Antibody Fv variants against a Pedobacter lipocalin-like protein

The target was a lipocalin-like domain-containing protein from Pedobacter.

Target sequence: MAFVALLFIACNGISQNNITGTYVNHASSEFSVADDTLIVEHDKDHNYLIHRTTKFQVIDEAGKKGRPQHETEEWKAVFDEGSQSMTENRKGRIISFDLTKGILTLENSTYQRIN

Starting Fv, numbered sequentially along each chain: VH: QVQLVQSGAEVKKPGSSVKVSCKASGGIFRNYAYSWVRQAPGQGLEWMGGIIPLTGIANYAQKFQGRVTITADESTSTAYMELSSLRSEDTAVYYCARGEDGKLYFEFWGQGTLVTVSS VL: DIVMTQSPDSLAVSLGERATINCKSSQSLFDLDDFAHALAWYQQKPGQPPKLLIYWASTRASGVPDRFSGSGSGTDFTLTISSLQAEDVAVYYCQQHEELPLTFGQGTKVEIK

Structure prediction before any mutation:
Amino acid sequence: MAFVALLFIACNGISQNNITGTYVNHASSEFSVADDTLIVEHDKDHNYLIHRTTKFQVIDEAGKKGRPQHETEEWKAVFDEGSQSMTENRKGRIISFDLTKGILTLENSTYQRIN
Amino acid sequence: QVQLVQSGAEVKKPGSSVKVSCKASGGIFRNYAYSWVRQAPGQGLEWMGGIIPLTGIANYAQKFQGRVTITADESTSTAYMELSSLRSEDTAVYYCARGEDGKLYFEFWGQGTLVTVSS
Amino acid sequence: DIVMTQSPDSLAVSLGERATINCKSSQSLFDLDDFAHALAWYQQKPGQPPKLLIYWASTRASGVPDRFSGSGSGTDFTLTISSLQAEDVAVYYCQQHEELPLTFGQGTKVEIK
Repeated sequence: MAFVALLFIACNGISQNNITGTYVNHASSEFSVADDTLIVEHDKDHNYLIHRTTKFQVIDEAGKKGRPQHETEEWKAVFDEGSQSMTENRKGRIISFDLTKGILTLENSTYQRIN
Repeated sequence: QVQLVQSGAEVKKPGSSVKVSCKASGGIFRNYAYSWVRQAPGQGLEWMGGIIPLTGIANYAQKFQGRVTITADESTSTAYMELSSLRSEDTAVYYCARGEDGKLYFEFWGQGTLVTVSS
Repeated sequence: DIVMTQSPDSLAVSLGERATINCKSSQSLFDLDDFAHALAWYQQKPGQPPKLLIYWASTRASGVPDRFSGSGSGTDFTLTISSLQAEDVAVYYCQQHEELPLTFGQGTKVEIK
């Protein structure tokens, strides 16, 4: 009796299916304090949706924080398997992932996965 | 220091294609976003698309989607724009342009390439 | 697409007087990465490529004379030439650099009165 185990071989790599999630960044400068959240959601094929929420306070010349503000953006992104990165449609920016560290990089900014 | 040098003027017939080159010097070629902007005689500026050579990913304005192909060759530090199915209204000066650090405002411009489409 | 509308289409100003060009965007240009408005201004003289004057609404590009200044926020922006010089005769364009596709205003021709 020959038993044939059904092996699901991930020929395309596991990283595509594991990049969804919530990624956060906290940044401050002389001019602002910001908490930025990127929620990466798979849409179809190589297409993803990215929901951005930015909560921020502008810092005046005296070093005082202004009132808390928030804004949202919605991006479409295309994942490229060759470069293992995404290009988002709003500004054409490159997003890369380090899945072992749970890090998303948007240009020079790093976001830590929290889920 | 930074220079964008474009290929020379071209005269084309309707229905043909044109490929304009933009050789970059100054800085690391693959790190910048290179855009193509055209200007018809007596008209304003129109962004056609751009590319980041590092990823090879191009973005196009919807008006040109399907007719324009933007590519980059890292070995020669040269960006290319090819426009197919040319019409008389494609007569324009074609500029390549880039900003600093992938920014989308253009500090550096090529000299422009006149493409004339006439029968 | 973000529509950019300039006014006036043309402007005649006496030497040494103030020239004011307005640019309006169809949506806010406030940028969530740089916390500034993504609006640039260019000068173009006949037979030349455009030259960057202003970016981020009010930041003067390197080598641009102090008489050029940019202001505005949200959707309404202004390029001011405080004292028009003969070499300032040109067409001026605004451009949003907030999102793709990048878009330009239709241009404003500045002439000496």

All structures and binding changes here came from computer prediction, not from measurement.

The first variant combined light-chain D33G in CDR-L1 with E99Y in CDR-L3. D33 had formed salt bridges with target R52, K91 and R93 while lying near the like-charged D36, and E99 had paired with target R90. Predicted binding was much weaker, and the model could not place the antibody reliably. Removing two acids from a basic patch was the likely cause. The starting design remained the parent sequence, which gave way only when a variant scored higher.

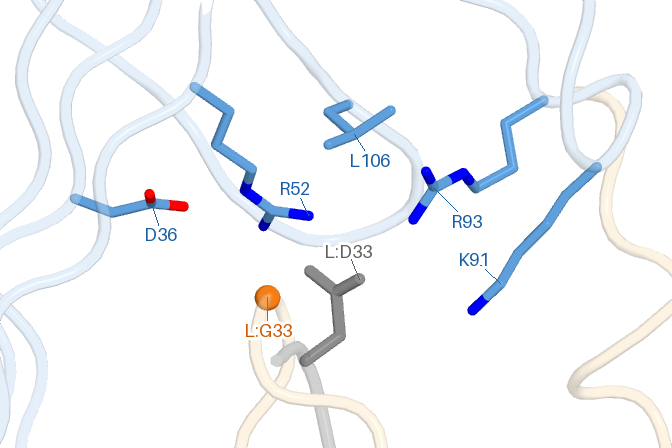
Light-chain D33G near target R52, K91 and R93, with the old side chain gray, the new one orange and target residues blue. Dashes in these pictures mark polar contacts in a single prediction; the description keeps to bonds found in a majority of the models.

Light-chain F30L and D33L replaced a ring lying against target F56 and that same bridging aspartate. This was a poorer predicted binder. The pose changed, with L30 meeting target F31 and L33 touching R52, W75, R93 and L106. These new contacts apparently did not make up for the lost charge pairing and aromatic contact.

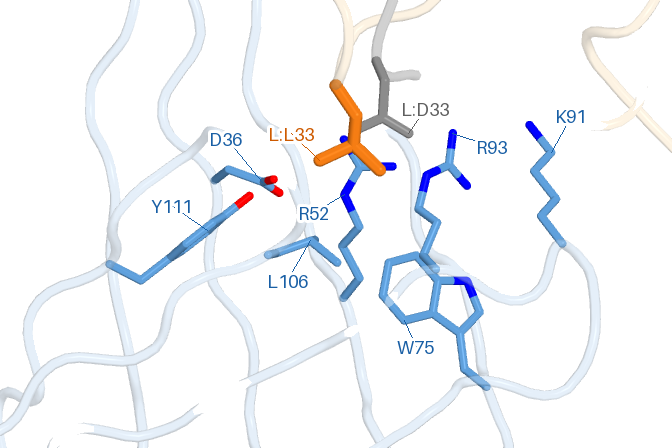
Light-chain D33L with target R52, W75, R93 and L106.

Next came light-chain L32N and L100W. L32 had rested against target E71 and E73, while L100 had touched target K91 and made a backbone-to-backbone hydrogen bond with R90. The pair was predicted to be very harmful, and no dependable pose emerged. Asparagine may have offered too little nonpolar surface, or tryptophan may have crowded the target loop.

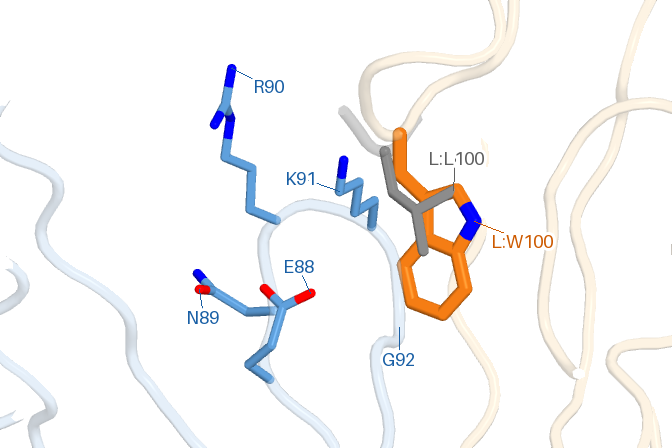
Light-chain L100W beside target R90 and K91.

Light-chain E99F and L100Q changed the neighbors holding target R90 by a salt bridge and a backbone hydrogen bond. The variant was inferior by the score. Q100 kept leucine's contacts, but F99 could only lean on R90, making the missing salt bridge a plausible cause. Light-chain F30 also lost target F56.

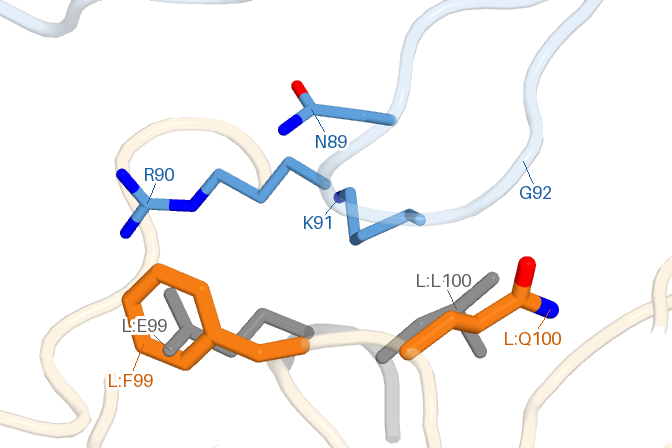
Light-chain L100Q and E99F near target R90 and K91.

Light-chain D31R and E99Q altered the acids paired with target K91 and R90, respectively. They were predicted to be strongly deleterious, leaving the binding geometry uncertain. One charge was reversed and the other erased, which probably spoiled the attraction to this basic loop.

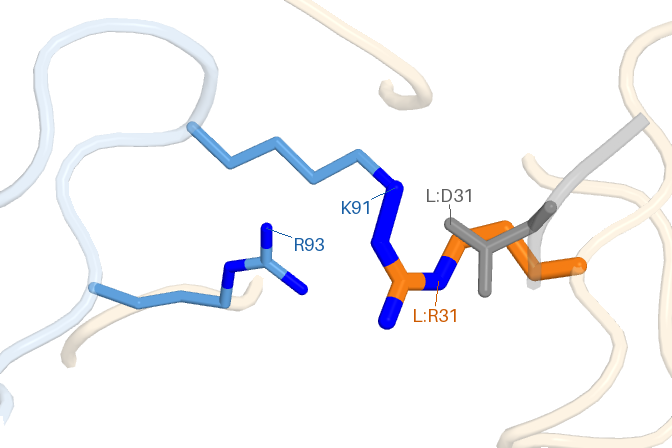
Light-chain D31R near target K91 and R93.

Heavy-chain I57T, at a CDR-H2 residue touching target T87, was paired with light-chain L100I, at the leucine beside target R90 and K91. The result was predicted to be roughly neutral, and the parent sequence stayed. Both positions kept their contacts, presumably because the size changes were modest and a backbone hydrogen bond needs no particular side chain.

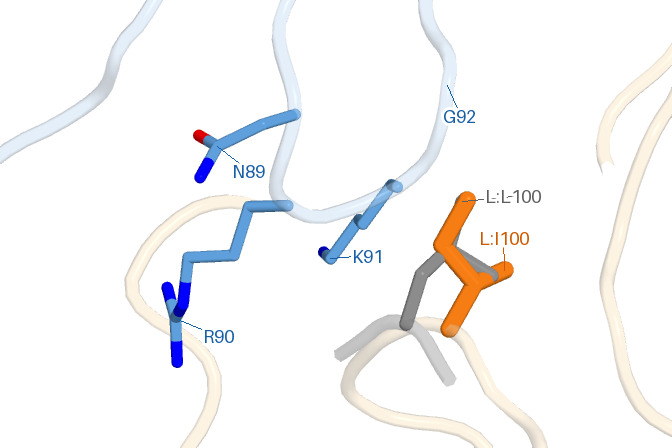
Light-chain L100I beside target R90 and K91.

Light-chain L32N, at the leucine against target E71 and E73, was then combined with light-chain E98H. E98 had bridged target R90 and K91, though it sat near the acidic E73. Predicted binding was far weaker, with no trustworthy placement. Histidine is mostly uncharged and would struggle to keep those bridges, but L32N could also have been responsible.

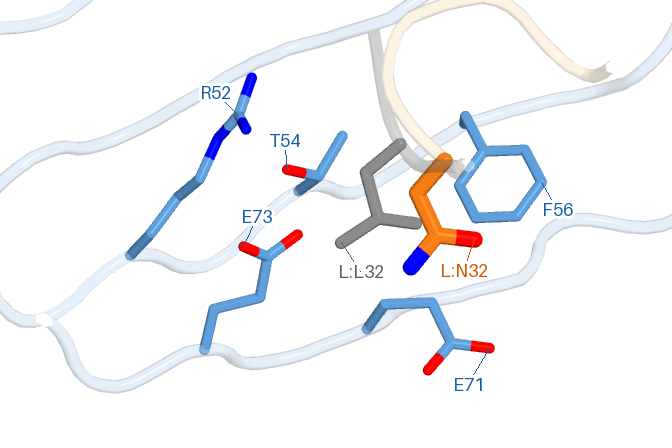
Light-chain L32N near target F56, E71 and E73.

Heavy-chain L104F enlarged a CDR-H3 residue lying on target K91, and light-chain E98D shortened the acid bridging target R90 and K91. Together they were predicted to be harmful. D98 kept its salt bridges and escaped target E73 but no longer nestled against R90, while F104 only grazed K91 and G92. A looser fit may have outweighed the relief from repulsion.

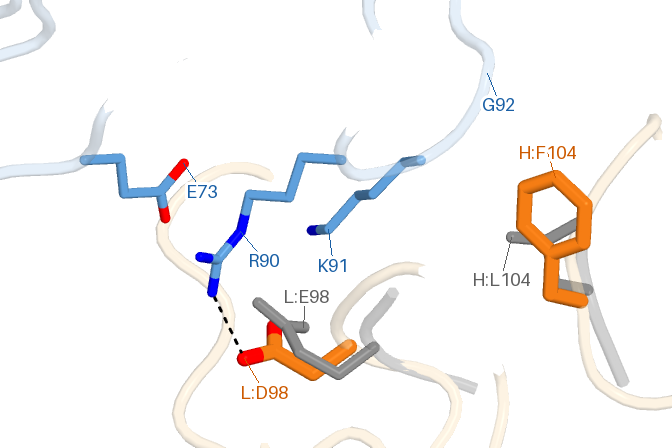
Light-chain E98D and heavy-chain L104F around target E73, R90 and K91.

Light-chain D33N and E98K changed two acids that had shared target K91 and, between them, reached R52, R90 and R93. This was a much poorer predicted binder, and its pose was unresolved. Asparagine preserves aspartate's shape without its charge, and lysine would likely be repelled here.

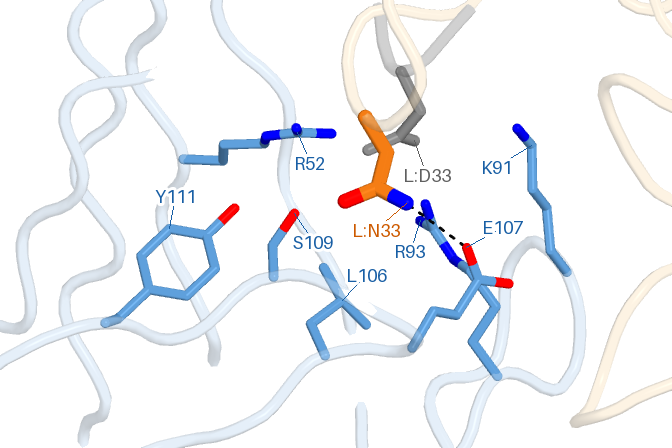
Light-chain D33N near target R52, K91 and R93.

Tyrosines went in with light-chain F30Y and E98Y, replacing the ring on target F56 and the acid at target R90 and K91. Predicted binding was weaker. Y30 made no lasting contact. Y98 touched R90 and gained a backbone-mediated hydrogen bond to it, but its position's salt bridges were gone, as was that of light-chain E99. The hydrogen bond seemed an inadequate substitute.

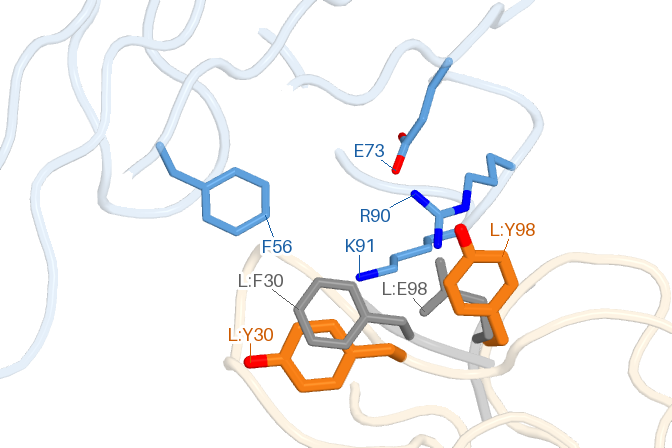
Light-chain E98Y and F30Y with target F56, R90 and K91.

Heavy-chain T55V, at a residue touching target I94, accompanied light-chain D33N at the aspartate bridging target R52, K91 and R93. The variant was far inferior by the score and could not be docked with confidence. Every variant lacking D33 had fared worse, which pointed toward its charge, although valine's missing hydroxyl could also have mattered.

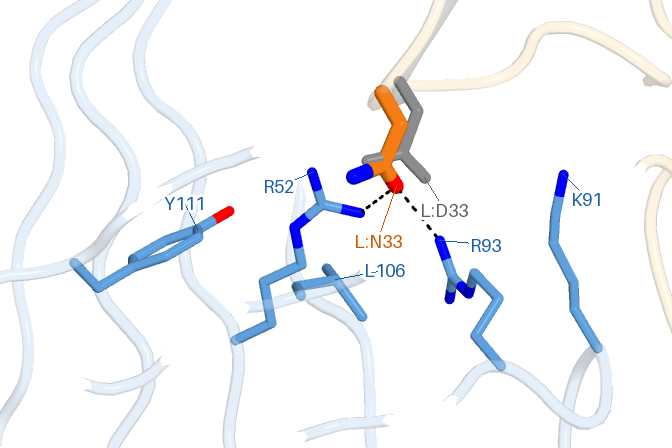
Light-chain D33N beside target R52, K91, R93 and L106.

Heavy-chain G99S and F106L changed CDR-H3 residues that had no consistent contact with the target. They were predicted to be beneficial, and both entered the parent sequence. Neither new residue engaged the target, but heavy-chain I57 gained target V78 and heavy-chain D101 gained target I94. Light-chain F35 moved from target S32 to F31, while light-chain F30 and L32 lost target F56 and E73, respectively. The effect was probably indirect, perhaps through the shape of CDR-H3.

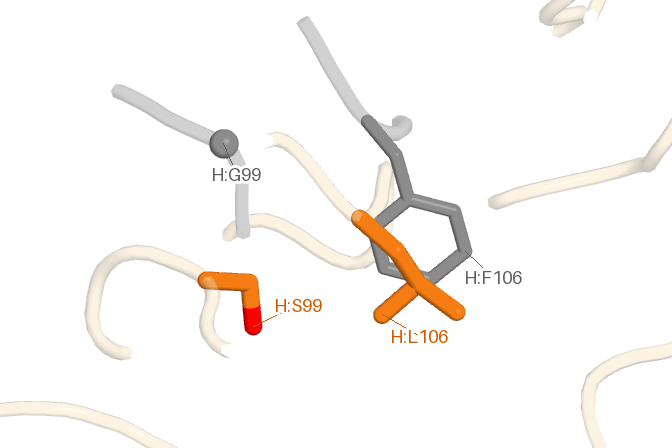
Heavy-chain G99S and F106L, with no target residue near enough to be drawn.

On that background came heavy-chain I52T and light-chain L32I. I52 had touched target I94, and L32 now lay against target F56 and E71. Predicted binding was stronger, and both were carried forward. T52 kept I94 and added a hydrogen bond to target T87, while I32 sat against target T54 and F56, away from E71. Either the new polar bond or a less charged setting for the hydrocarbon side chain could explain the gain.

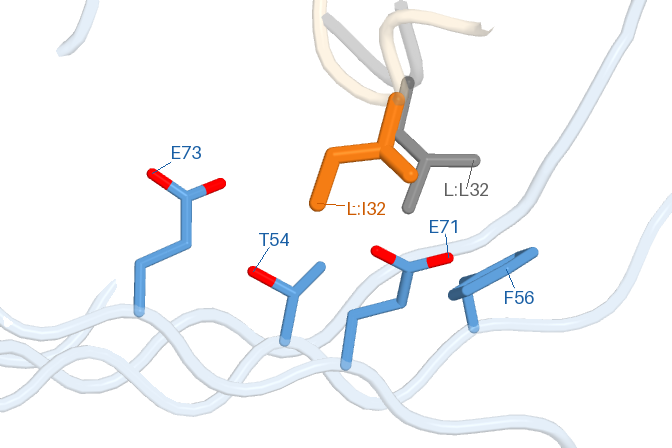
Light-chain L32I among target T54, F56, E71 and E73.

Heavy-chain T52Y and I57P replaced that hydrogen-bonding threonine and the isoleucine on target V78 and T87. The combination was predicted to be highly deleterious. Y52 still reached target I94 but lost the bond to T87, and P57 made no stable contact. Heavy-chain L54 and T55 also lost target S83, S85 and M86, suggesting that the bulky ring or the rigid proline had unseated CDR-H2.

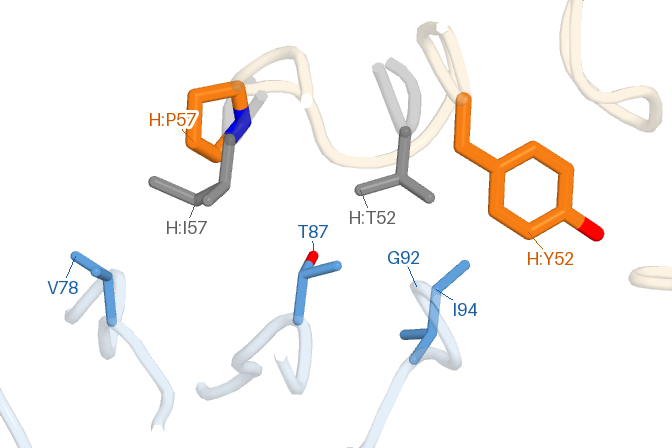
Heavy-chain T52Y and I57P near target V78, T87 and I94.

Heavy-chain T55L and G102T followed. T55 had lain against target S85 and M86 and hydrogen-bonded to T87, while G102 had only brushed target K91, R93 and E107. The variant was a poorer predicted binder. T102 touched R93 and hydrogen-bonded to E107, but L55 shifted to target I94, and heavy-chain T52 and L54 lost their contacts. Losing the threonine hydrogen bonds to T87 probably cost more than was gained.

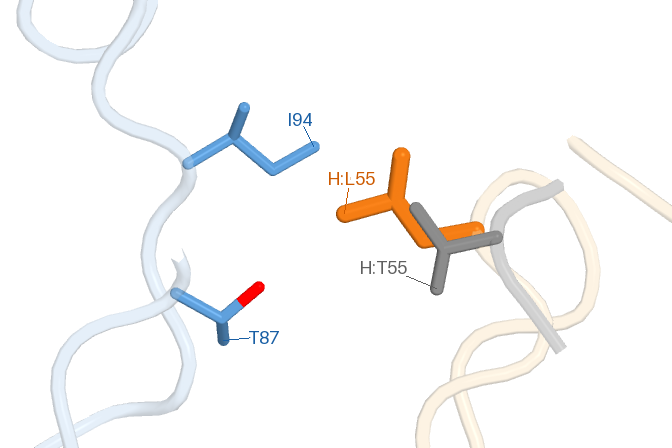
Heavy-chain T55L near target T87 and I94, with the old binder laid onto the new pose.

Heavy-chain I57T, at the contact with target V78 and T87, was combined with heavy-chain D101P. D101 had touched target I94 and hydrogen-bonded to its backbone. This variant was superior by the score and became the parent sequence. T57 kept only T87, and P101 stayed on I94 without the hydrogen bond. However, heavy-chain G102 gained a backbone-to-backbone bond with target G92, heavy-chain K103 formed a salt bridge with target E107, and heavy-chain T52 settled against T87. Proline may have held CDR-H3 in a suitable shape. The earlier neutral variant containing I57T fitted that reading without proving it.

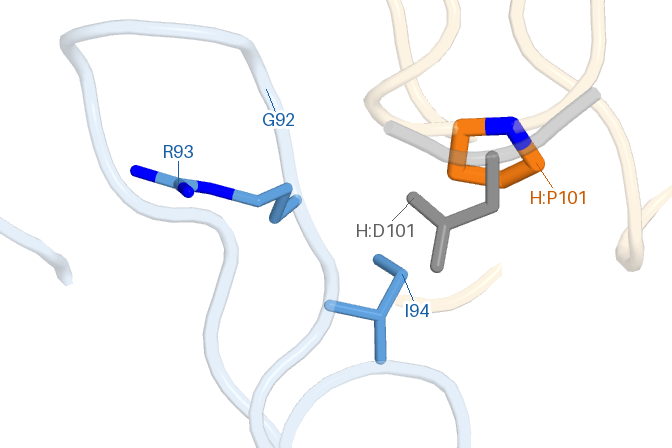
Heavy-chain D101P beside target G92, R93 and I94.

That design was the best overall, carrying heavy-chain I52T, I57T, G99S, D101P and F106L plus light-chain L32I. Its predicted binding was much stronger than the start's, with a confidently modelled interface.

Final sequence: VH: QVQLVQSGAEVKKPGSSVKVSCKASGGIFRNYAYSWVRQAPGQGLEWMGGITPLTGTANYAQKFQGRVTITADESTSTAYMELSSLRSEDTAVYYCARSEPGKLYLEFWGQGTLVTVSS VL: DIVMTQSPDSLAVSLGERATINCKSSQSLFDIDDFAHALAWYQQKPGQPPKLLIYWASTRASGVPDRFSGSGSGTDFTLTISSLQAEDVAVYYCQQHEELPLTFGQGTKVEIK

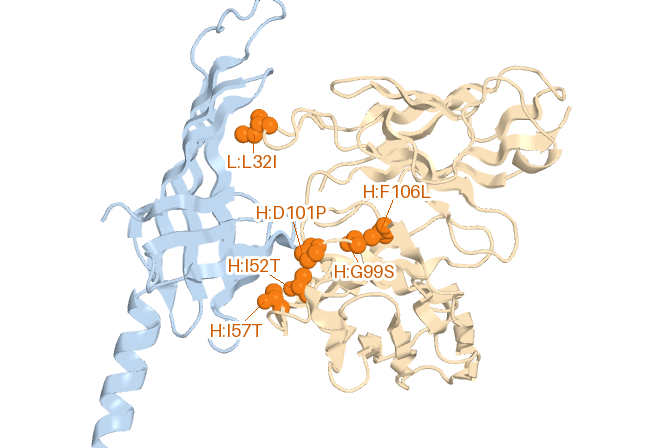
The whole final complex, with the target pale blue, the binder pale orange and side chains differing from the start as orange spheres.

The predictions favored acids at light-chain D31, D33, E98 and E99, facing target R52, R90, K91 and R93. They also favored nonpolar light-chain I32 and F35 against target F56, F31 and V58, and a medium-sized aliphatic residue at light-chain position 100, whose backbone held target R90. On the heavy chain, they favored small hydroxyl-bearing T52 and T55 bonding to target T87, with T57 alongside. In CDR-H3, the preferred arrangement had P101 on target I94, G102 bonded to G92, K103 paired with E107 and L104 on K91, with S99 and L106 away from the target.

Since replacements always came in pairs, these individual preferences remained inferences. The predictions argued against bulky or backbone-restricting residues in CDR-H2, larger rings beside target K91 and asparagine at light-chain position 32. Most consistently, they argued against neutralizing or reversing the light-chain acids that met the target's basic patch.